Fitting a nanobody to an AlpA family phage regulator, round by round

The target is an AlpA family phage regulatory protein from Parashewanella spongiae, or perhaps one domain of it. Proteins of this family are small DNA-binding regulators.

Target sequence: MTMKQSAIIASMLKKQQPERLIRITEMTVLLGIHRSTLNRRVKRKQFPKPKVGANNRTLGWPVSVYNKWLKQASD

The binder is a nanobody of 124 residues, numbered here straight along the chain rather than by an antibody scheme.

Starting design: QVQLVESGGGLVQAGDSLRVSCAGSGFRFDDYRMGWFRQAPGKEREFVASIYTPKVIVYADSVRGRFTISRDNAESMMYLQMNSLKPEDTAVYYCAASSLFGGGVRSPGSYDYWGQGTQVTVSS

Co-folded model of the target and the binder:
Amino acid sequence: MTMKQSAIIASMLKKQQPERLIRITEMTVLLGIHRSTLNRRVKRKQFPKPKVGANNRTLGWPVSVYNKWLKQASD
Amino acid sequence: QVQLVESGGGLVQAGDSLRVSCAGSGFRFDDYRMGWFRQAPGKEREFVASIYTPKVIVYADSVRGRFTISRDNAESMMYLQMNSLKPEDTAVYYCAASSLFGGGVRSPGSYDYWGQGTQVTVSS
């Protein structure tokens, strides 16, 4: 593997580095609400939708999405 | 149908504490951003505090550190604990609810429903 190829691969890996996801249980703690309330607020578009994986499984929220929402909710 | 009813106002001395309450009915309380506003005679209604969830709260600078907002969604109640009261805190205190979204947490125009108010008077 040449140094040029190594640099390209490193750049690709850095671009693909996943942001940490806040899982639904952690989000309920951060917000101080029950899961059913959180689900309802997502359905009503009062809170951002989480990332969803295979079989409609909720994966969670990127930290940046939560931080952006928090800033707007405090405005 | 939606009703907000404040209670707990009264006459107190400077330095005292007082707790005002807001009872909500006719809607699912935990779906709403709630807030307290106040209006002194001859002045415009001013923002006091807002609570979106028990952990997402905003205070006006003039009350930060002295007032504490909280909510009990199971009982459809919101509270404002007011400590270290000053004569400048004398006002009618209003409970407000926003079906929400968006900013404007400090703007009266962002709130859809209002209570009748409860008088708080702080004598020196």

Every structure here is a model, and every reported effect rests on an interface score from a structure prediction model; nothing was measured. Each round tried one or two substitutions on the running best, and they were kept only if the result was predicted to be better.

In the starting model, CDR1 faced a basic helix of the target. The binder's Asp30 and Asp31 formed salt bridges there, Asp30 with Arg40 and Asp31 with Arg40 and Arg44, while the binder's Arg28 sat awkwardly close to Arg40, like charge against like. CDR2 covered the middle: Tyr52 lay on Arg41 and Trp69, Thr53, Pro54 and Lys55 followed the target's stretch from Leu30 to Ile33, Val56 touched Trp69 and Leu70, and Val58 touched Ser74. CDR3 reached Gln46 through Ser99 and Phe101, and Asp75 through Val105.

Round 1 combined two CDR3 substitutions, L100Y and V105I. The double variant was predicted to bind the target about equally, so neither was kept. Leu100 had only grazed the target's Gln46, and Tyr100 made no lasting contact. Ile105 still rested on Asp75, as Val105 had. That is a plausible reason for the small effect: one aliphatic side chain replaced another, and the other position had little to lose.

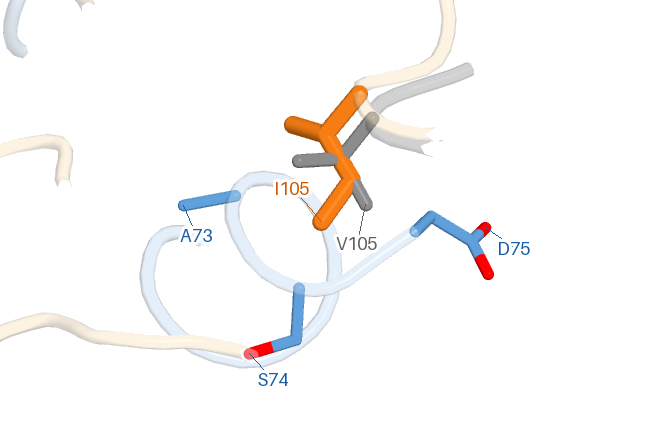
V105I in CDR3, near the target's Ala73, Ser74 and Asp75, with the old side chain in gray, the new one in orange and the target's residues in blue. Dashes in these pictures mark polar contacts in a single prediction; the text follows the consensus of the predictions, so the two can differ.

Round 2 paired R28I in CDR1 with V56P in CDR2. In the prediction, this variant behaved as a compromised binder, and it was dropped. Arg28 had lain against the target's Arg40, and Val56 against Trp69 and Leu70. The model gave no dependable placement for the variant, so its new contacts can't be read. Removing the like charge at position 28 did not rescue the pair, and the two effects can't be separated.

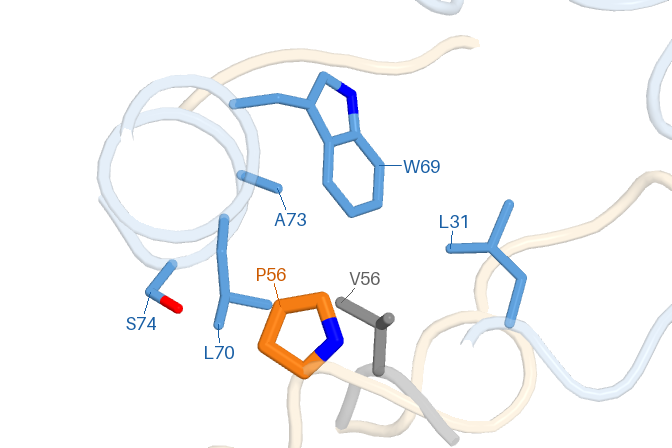
V56P in CDR2, near the target's Leu31, Trp69, Leu70, Ala73 and Ser74.

Round 3 tested F101Y alone, in CDR3. The predicted effect of F101Y on binding was neutral, and the running best stood. Phe101 had packed against the target's Gln46. Tyr101 kept that contact and added packing and a hydrogen bond to Arg41. The extra hydroxyl can explain the new bond, but the contacts don't show why it brought no predicted gain.

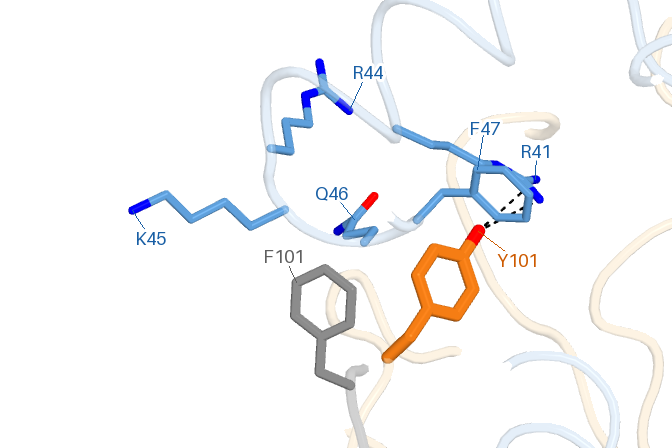
F101Y in CDR3, near the target's Arg41, Arg44, Lys45, Gln46 and Phe47.

Round 4 joined F101Y to V105I. F101Y with V105I: no change in predicted binding, and neither was carried forward. This time Tyr101 touched the target's Gln46 and Trp69, while Ile105 moved its packing from Asp75 to Ser74. Both replacements stayed close to the originals in character, which probably accounts for the tie.

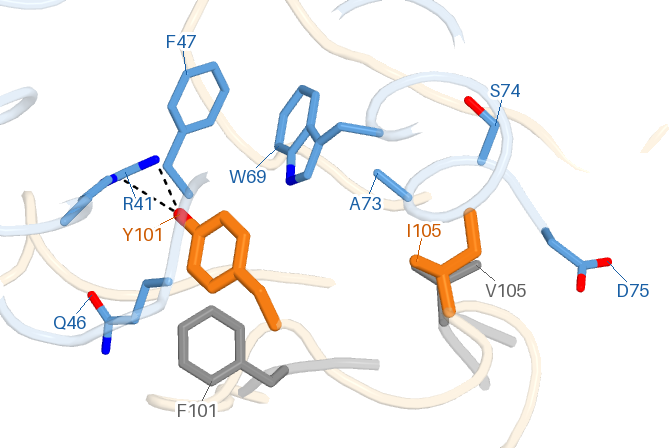
F101Y and V105I in CDR3, near the target's Arg41, Gln46, Phe47, Trp69, Ala73, Ser74 and Asp75.

Round 5 made one CDR2 substitution, P54K. What P54K did, basically, was reduce predicted binding, so Pro54 stayed. Pro54 had sat against the target's Gly32. Lysine is longer, flexible and charged, and probably a poor replacement for a compact, nonpolar contact, though the variant's own pose was too uncertain to show where it went.

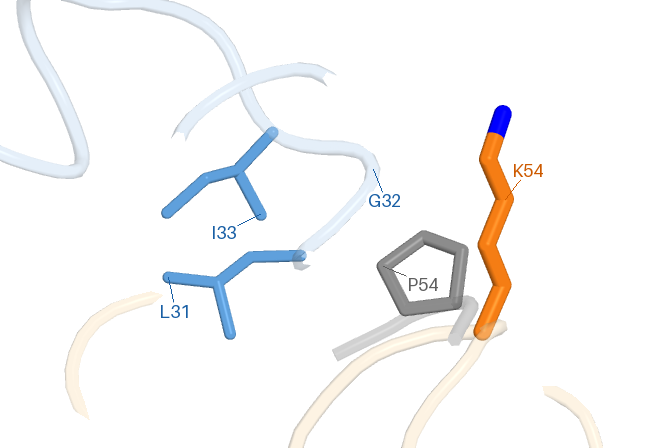
P54K in CDR2, near the target's Leu31, Gly32 and Ile33.

Round 6 turned to the center of CDR2 with Y52F. Relative to the running best, Y52F was predicted to disfavor complex formation with the target, and Tyr52 was retained. Tyr52 had packed on the target's Arg41 and Trp69, and its side chain had bonded to the backbone of Gln46. Phenylalanine keeps the ring but lacks the hydroxyl, so losing that bond may have cost something. The variant's pose was too unsure to confirm it.

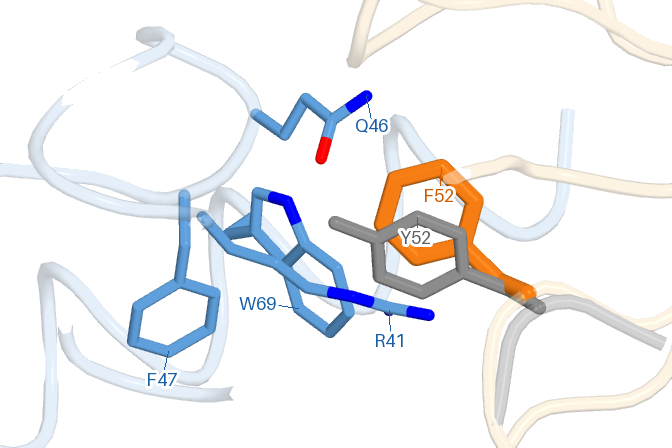
Y52F in CDR2, near the target's Arg41, Gln46, Phe47 and Trp69.

Round 7 combined T53D in CDR2 with R106N in CDR3. The prediction was that this variant binds the target much worse, and both were discarded. Thr53 had bonded to the backbone of the target's Leu31 and packed on Leu31 and Ile33; Arg106 had only light contact with Ser74 and Asp75. A charged aspartate beside two greasy residues is a likely problem, but R106N may have contributed, and no reliable pose emerged.

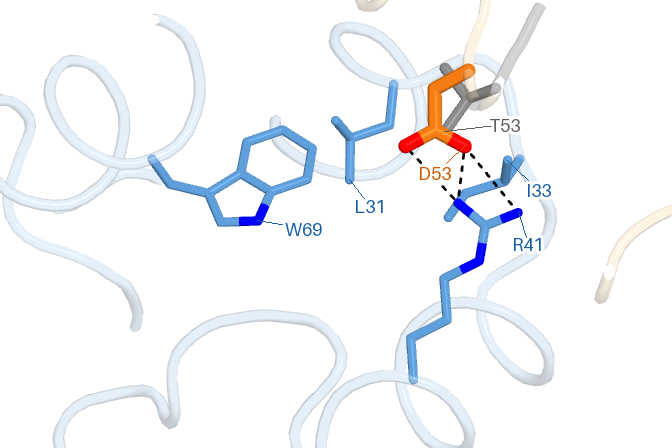
T53D in CDR2, near the target's Leu31, Ile33, Arg41 and Trp69.

Round 8 put D30W in CDR1 together with R106Y in CDR3. By prediction, the variant behaved as a badly compromised binder and was dropped. Asp30 had held a salt bridge to the target's Arg40 and a hydrogen bond to Thr37. Tryptophan is bulky and uncharged, so it can't replace that salt bridge. Again, Arg106 changed too, so the blame can't be assigned outright.

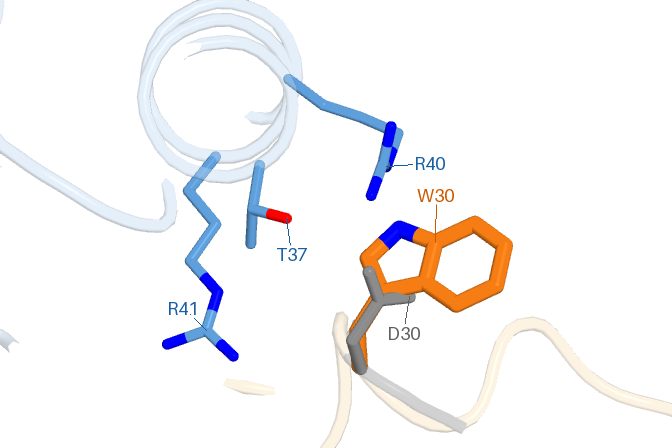
D30W in CDR1, laid onto the earlier design's pose, near the target's Thr37, Arg40 and Arg41.

Round 9 paired D30E in CDR1 with T53V in CDR2. The predicted effect of the pair on binding was negative, and the running best was unchanged. Glutamate keeps the charge that faced the target's Arg40 but is longer. Valine keeps roughly the size of Thr53 but can't make its hydrogen bond to the backbone of Leu31. Either change could have hurt, and the uncertain pose doesn't say which.

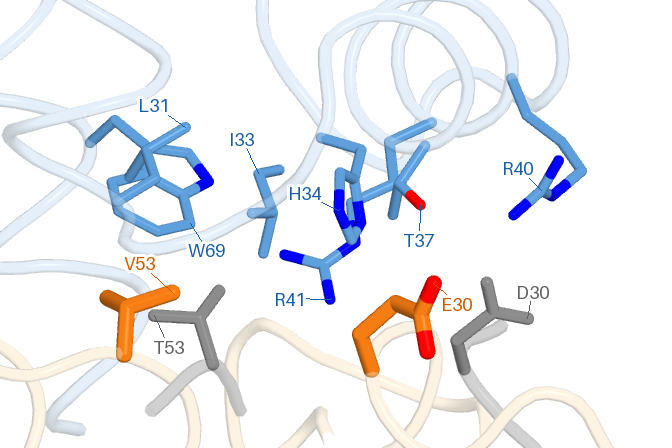
D30E and T53V, near the target's Leu31, Ile33, His34, Thr37, Arg40, Arg41 and Trp69.

Round 10 tried D30E again, now with V58N in CDR2. D30E with V58N: a worse binder, by prediction, and not kept. Asp30 had its contacts with the target's Thr37, Arg40 and Arg41, and Val58 lay against Ser74. The extra length of glutamate may fit poorly here, but with no trustworthy pose and two changes at once, that stays a suspicion.

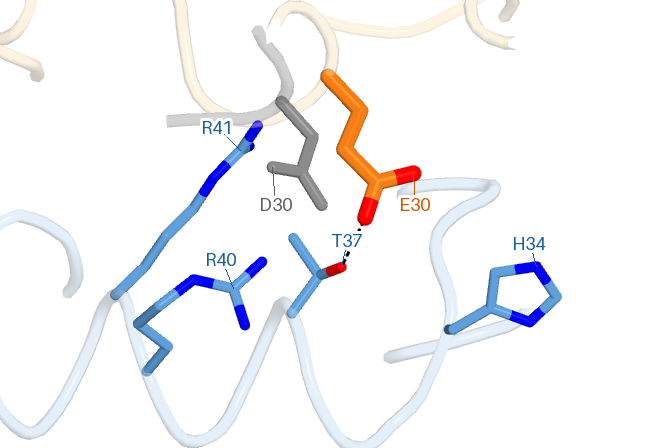
D30E in CDR1, near the target's His34, Thr37, Arg40 and Arg41.

Round 11 was a single CDR3 substitution, L100P. What L100P did, basically, was reduce predicted binding, and Leu100 was kept. Its side chain had made only slight contact with the target's Gln46, so lost packing is a weak explanation. Proline stiffens the backbone, which may have disturbed the loop, though the model offered no firm pose to check.

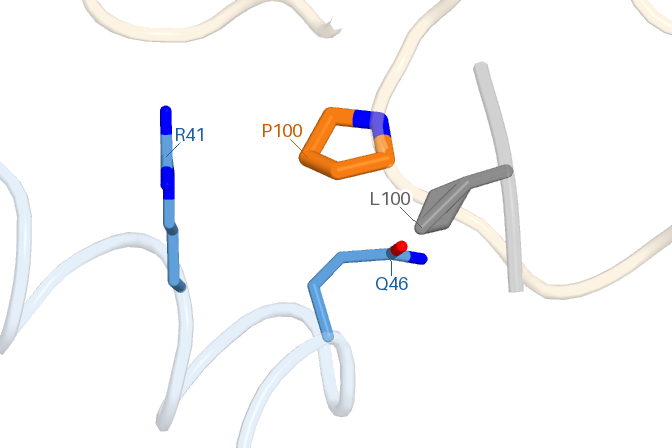
L100P in CDR3, near the target's Arg41 and Gln46.

Round 12 combined V58N in CDR2 with L100D in CDR3. Relative to the running best, the pair was predicted to leave complex formation with the target unaffected, so neither was adopted. Asn58 still packed on the target's Ser74 and added a hydrogen bond to the backbone of Ala73. Asp100 had no lasting contact, while Phe101 picked up packing on Arg41. Position 58, near a polar serine, probably accepts a polar side chain.

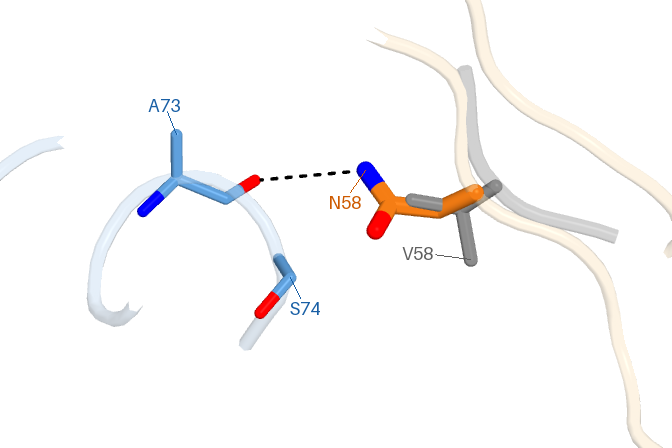
V58N in CDR2, near the target's Ala73 and Ser74.

Round 13 returned to position 54 with P54L. This variant was predicted to bind the target worse, and Pro54 stayed once more. Leucine is nonpolar, like proline, so charge can't be the whole story at this position. Both replacements tried beside the target's Gly32 were larger and more flexible than proline, which may be what they had in common. The pose was again unclear.

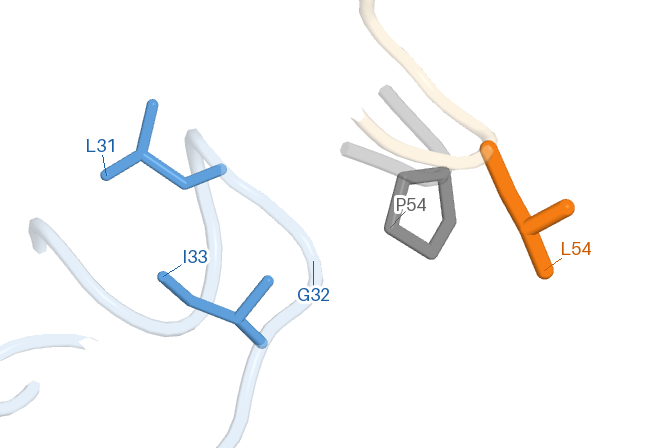
P54L in CDR2, near the target's Leu31, Gly32 and Ile33.

Round 14 revisited position 52 with Y52I. In the prediction, variant Y52I behaved as a greatly improved binder, and Ile52 was carried forward. The backbone hydrogen bond to the target's Arg41 survived, and the side chain now packed on Trp69 and Ala73. Gone were the tyrosine's bond to the Gln46 backbone and Asp30's bond to Thr37. Pro54 gained packing on Ile33, and Lys55 a backbone pairing with Leu31. A smaller, aliphatic side chain probably suits this nonpolar spot better than a ring.

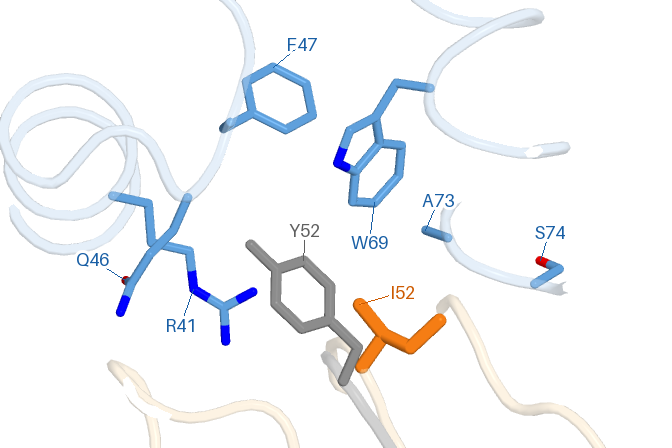
Y52I in CDR2, near the target's Arg41, Gln46, Phe47, Trp69, Ala73 and Ser74.

Round 15, starting from the Ile52 design, combined I52F with K55V, both in CDR2. The predicted effect on binding was strongly negative, and both were rejected. Ile52 had packed on the target's Trp69 and Ala73; Lys55 had packed along Leu30, Leu31 and Gly32. Phenylalanine brings back a bulky ring at 52, which fits the earlier results there, but K55V may share the blame, and no dependable pose was found.

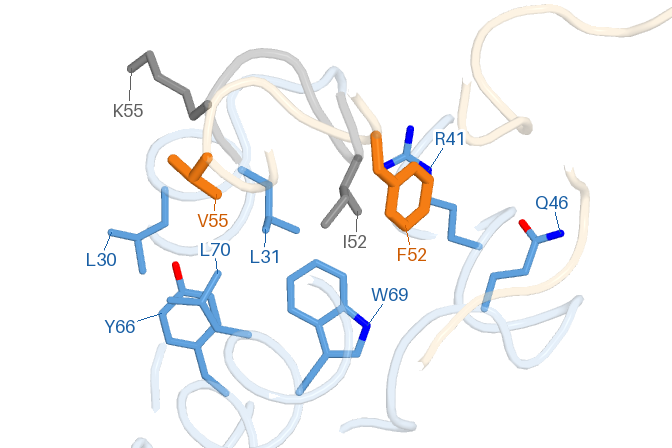
I52F and K55V in CDR2, near the target's Leu30, Leu31, Arg41, Gln46, Tyr66, Trp69 and Leu70.

Round 16 paired Y32S in CDR1 with V56A in CDR2. Y32S with V56A: a worse binder, by prediction, so the running best held. Ala56 kept its contact with the target's Leu70 but lost Trp69, as expected of a smaller side chain. The whole pose also shifted: Asp31 found Ile33 and His34, while Arg28 left Arg40 and Asp30 lost its hold on Thr37 and Arg41. The new contacts evidently didn't compensate.

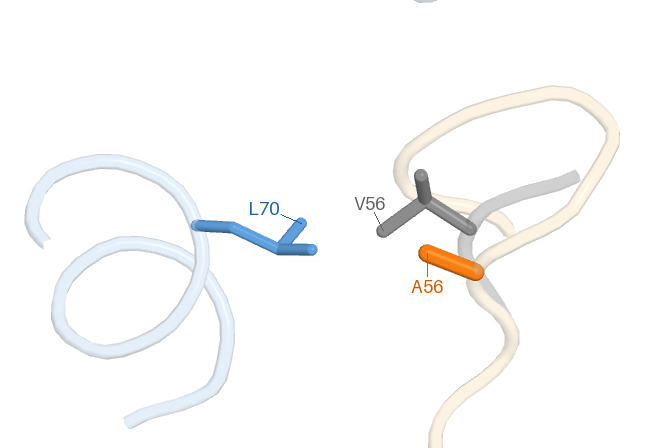
V56A in CDR2, with the old binder laid onto the new pose, near the target's Leu70.

Round 17 joined Y32F in CDR1 to F101Y in CDR3. What the pair did, basically, was boost predicted binding, and both were carried forward. Phe32 only skimmed the target's Arg41 and Arg44. Tyr101 packed on Lys45 but no longer on Gln46, while the backbone of Leu100 gained a hydrogen bond to Gln46. That bond may have helped. F101Y alone had been neutral on the original design, but Y32F was never isolated, so the gain belongs to the pair.

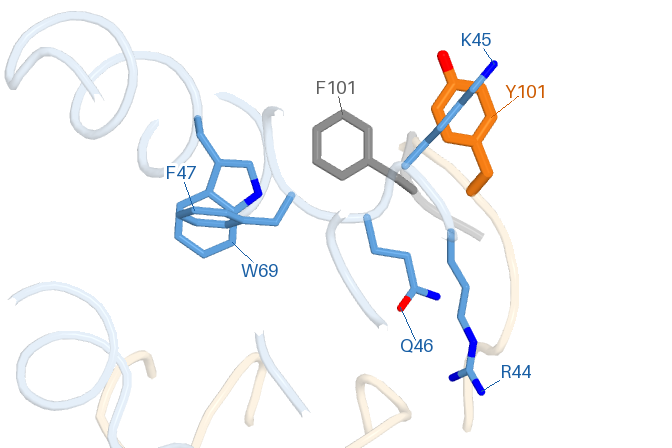
F101Y in CDR3, near the target's Arg44, Lys45, Gln46, Phe47 and Trp69.

Round 18 made one CDR1 substitution, D31N. Relative to the running best, D31N was predicted to strongly disfavor complex formation with the target, and Asp31 was kept. It had formed salt bridges with the target's Arg40 and Arg44. Asparagine is nearly the same size but neutral, and it retained only a hydrogen bond to Arg40. Lost charge pairing is the likely reason.

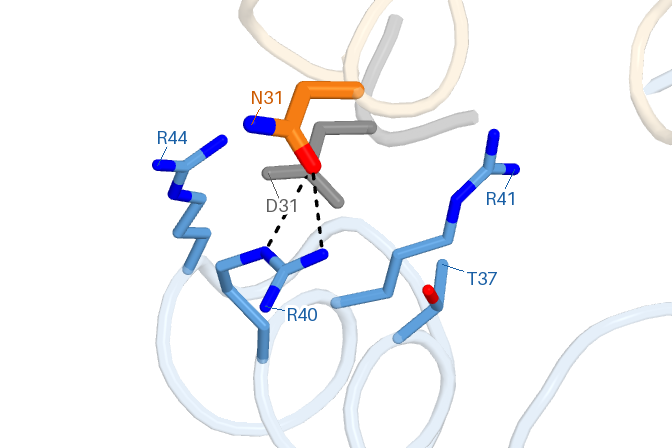
D31N in CDR1, near the target's Thr37, Arg40, Arg41 and Arg44.

The overall best is therefore the design from round 17, which carries Y32F, Y52I and F101Y and is predicted to bind far better than the start.

Final design: QVQLVESGGGLVQAGDSLRVSCAGSGFRFDDFRMGWFRQAPGKEREFVASIITPKVIVYADSVRGRFTISRDNAESMMYLQMNSLKPEDTAVYYCAASSLYGGGVRSPGSYDYWGQGTQVTVSS

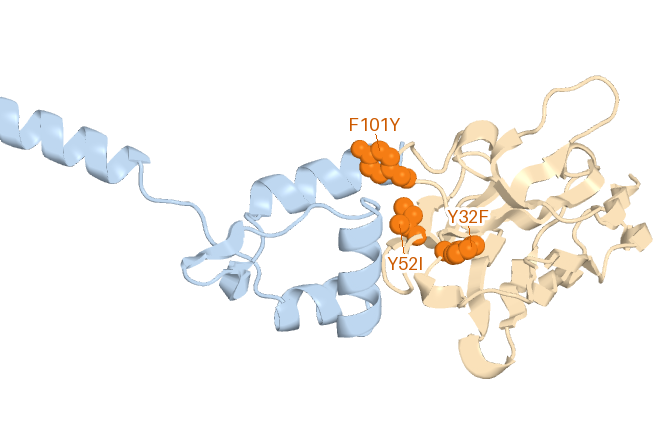
The whole final complex, with the target in pale blue, the binder in pale orange and the side chains that differ from the start as orange spheres.

What does this target want from a binder? The predictions favor negative charge opposite its basic helix. Asp31, facing Arg40 and Arg44, has the clearest support, since neutral asparagine was much worse. Asp30 also looks worth keeping, though each of its replacements came with a second change. At position 52, beside Trp69 and Ala73, they favor a compact aliphatic side chain: isoleucine did far better than tyrosine, and phenylalanine fared poorly both times, once in company.

Next to Gly32 and Ile33, proline at 54 is favored over lysine or leucine. Thr53, Lys55 and Val56 appear to support the same surface, with a small polar, a long and a nonpolar side chain respectively, but they were changed only in pairs. Position 58 seems tolerant, since asparagine was neutral in one pair.

In CDR3, the predictions favor avoiding proline at 100, whose backbone bonds to Gln46 in the final model. Valine and isoleucine at 105 look interchangeable, and tyrosine at 101 is acceptable, with its benefit seen only alongside Phe32. Arg106, which bonds to the backbone of Ser74 in the final model, is best left alone until it is tested by itself.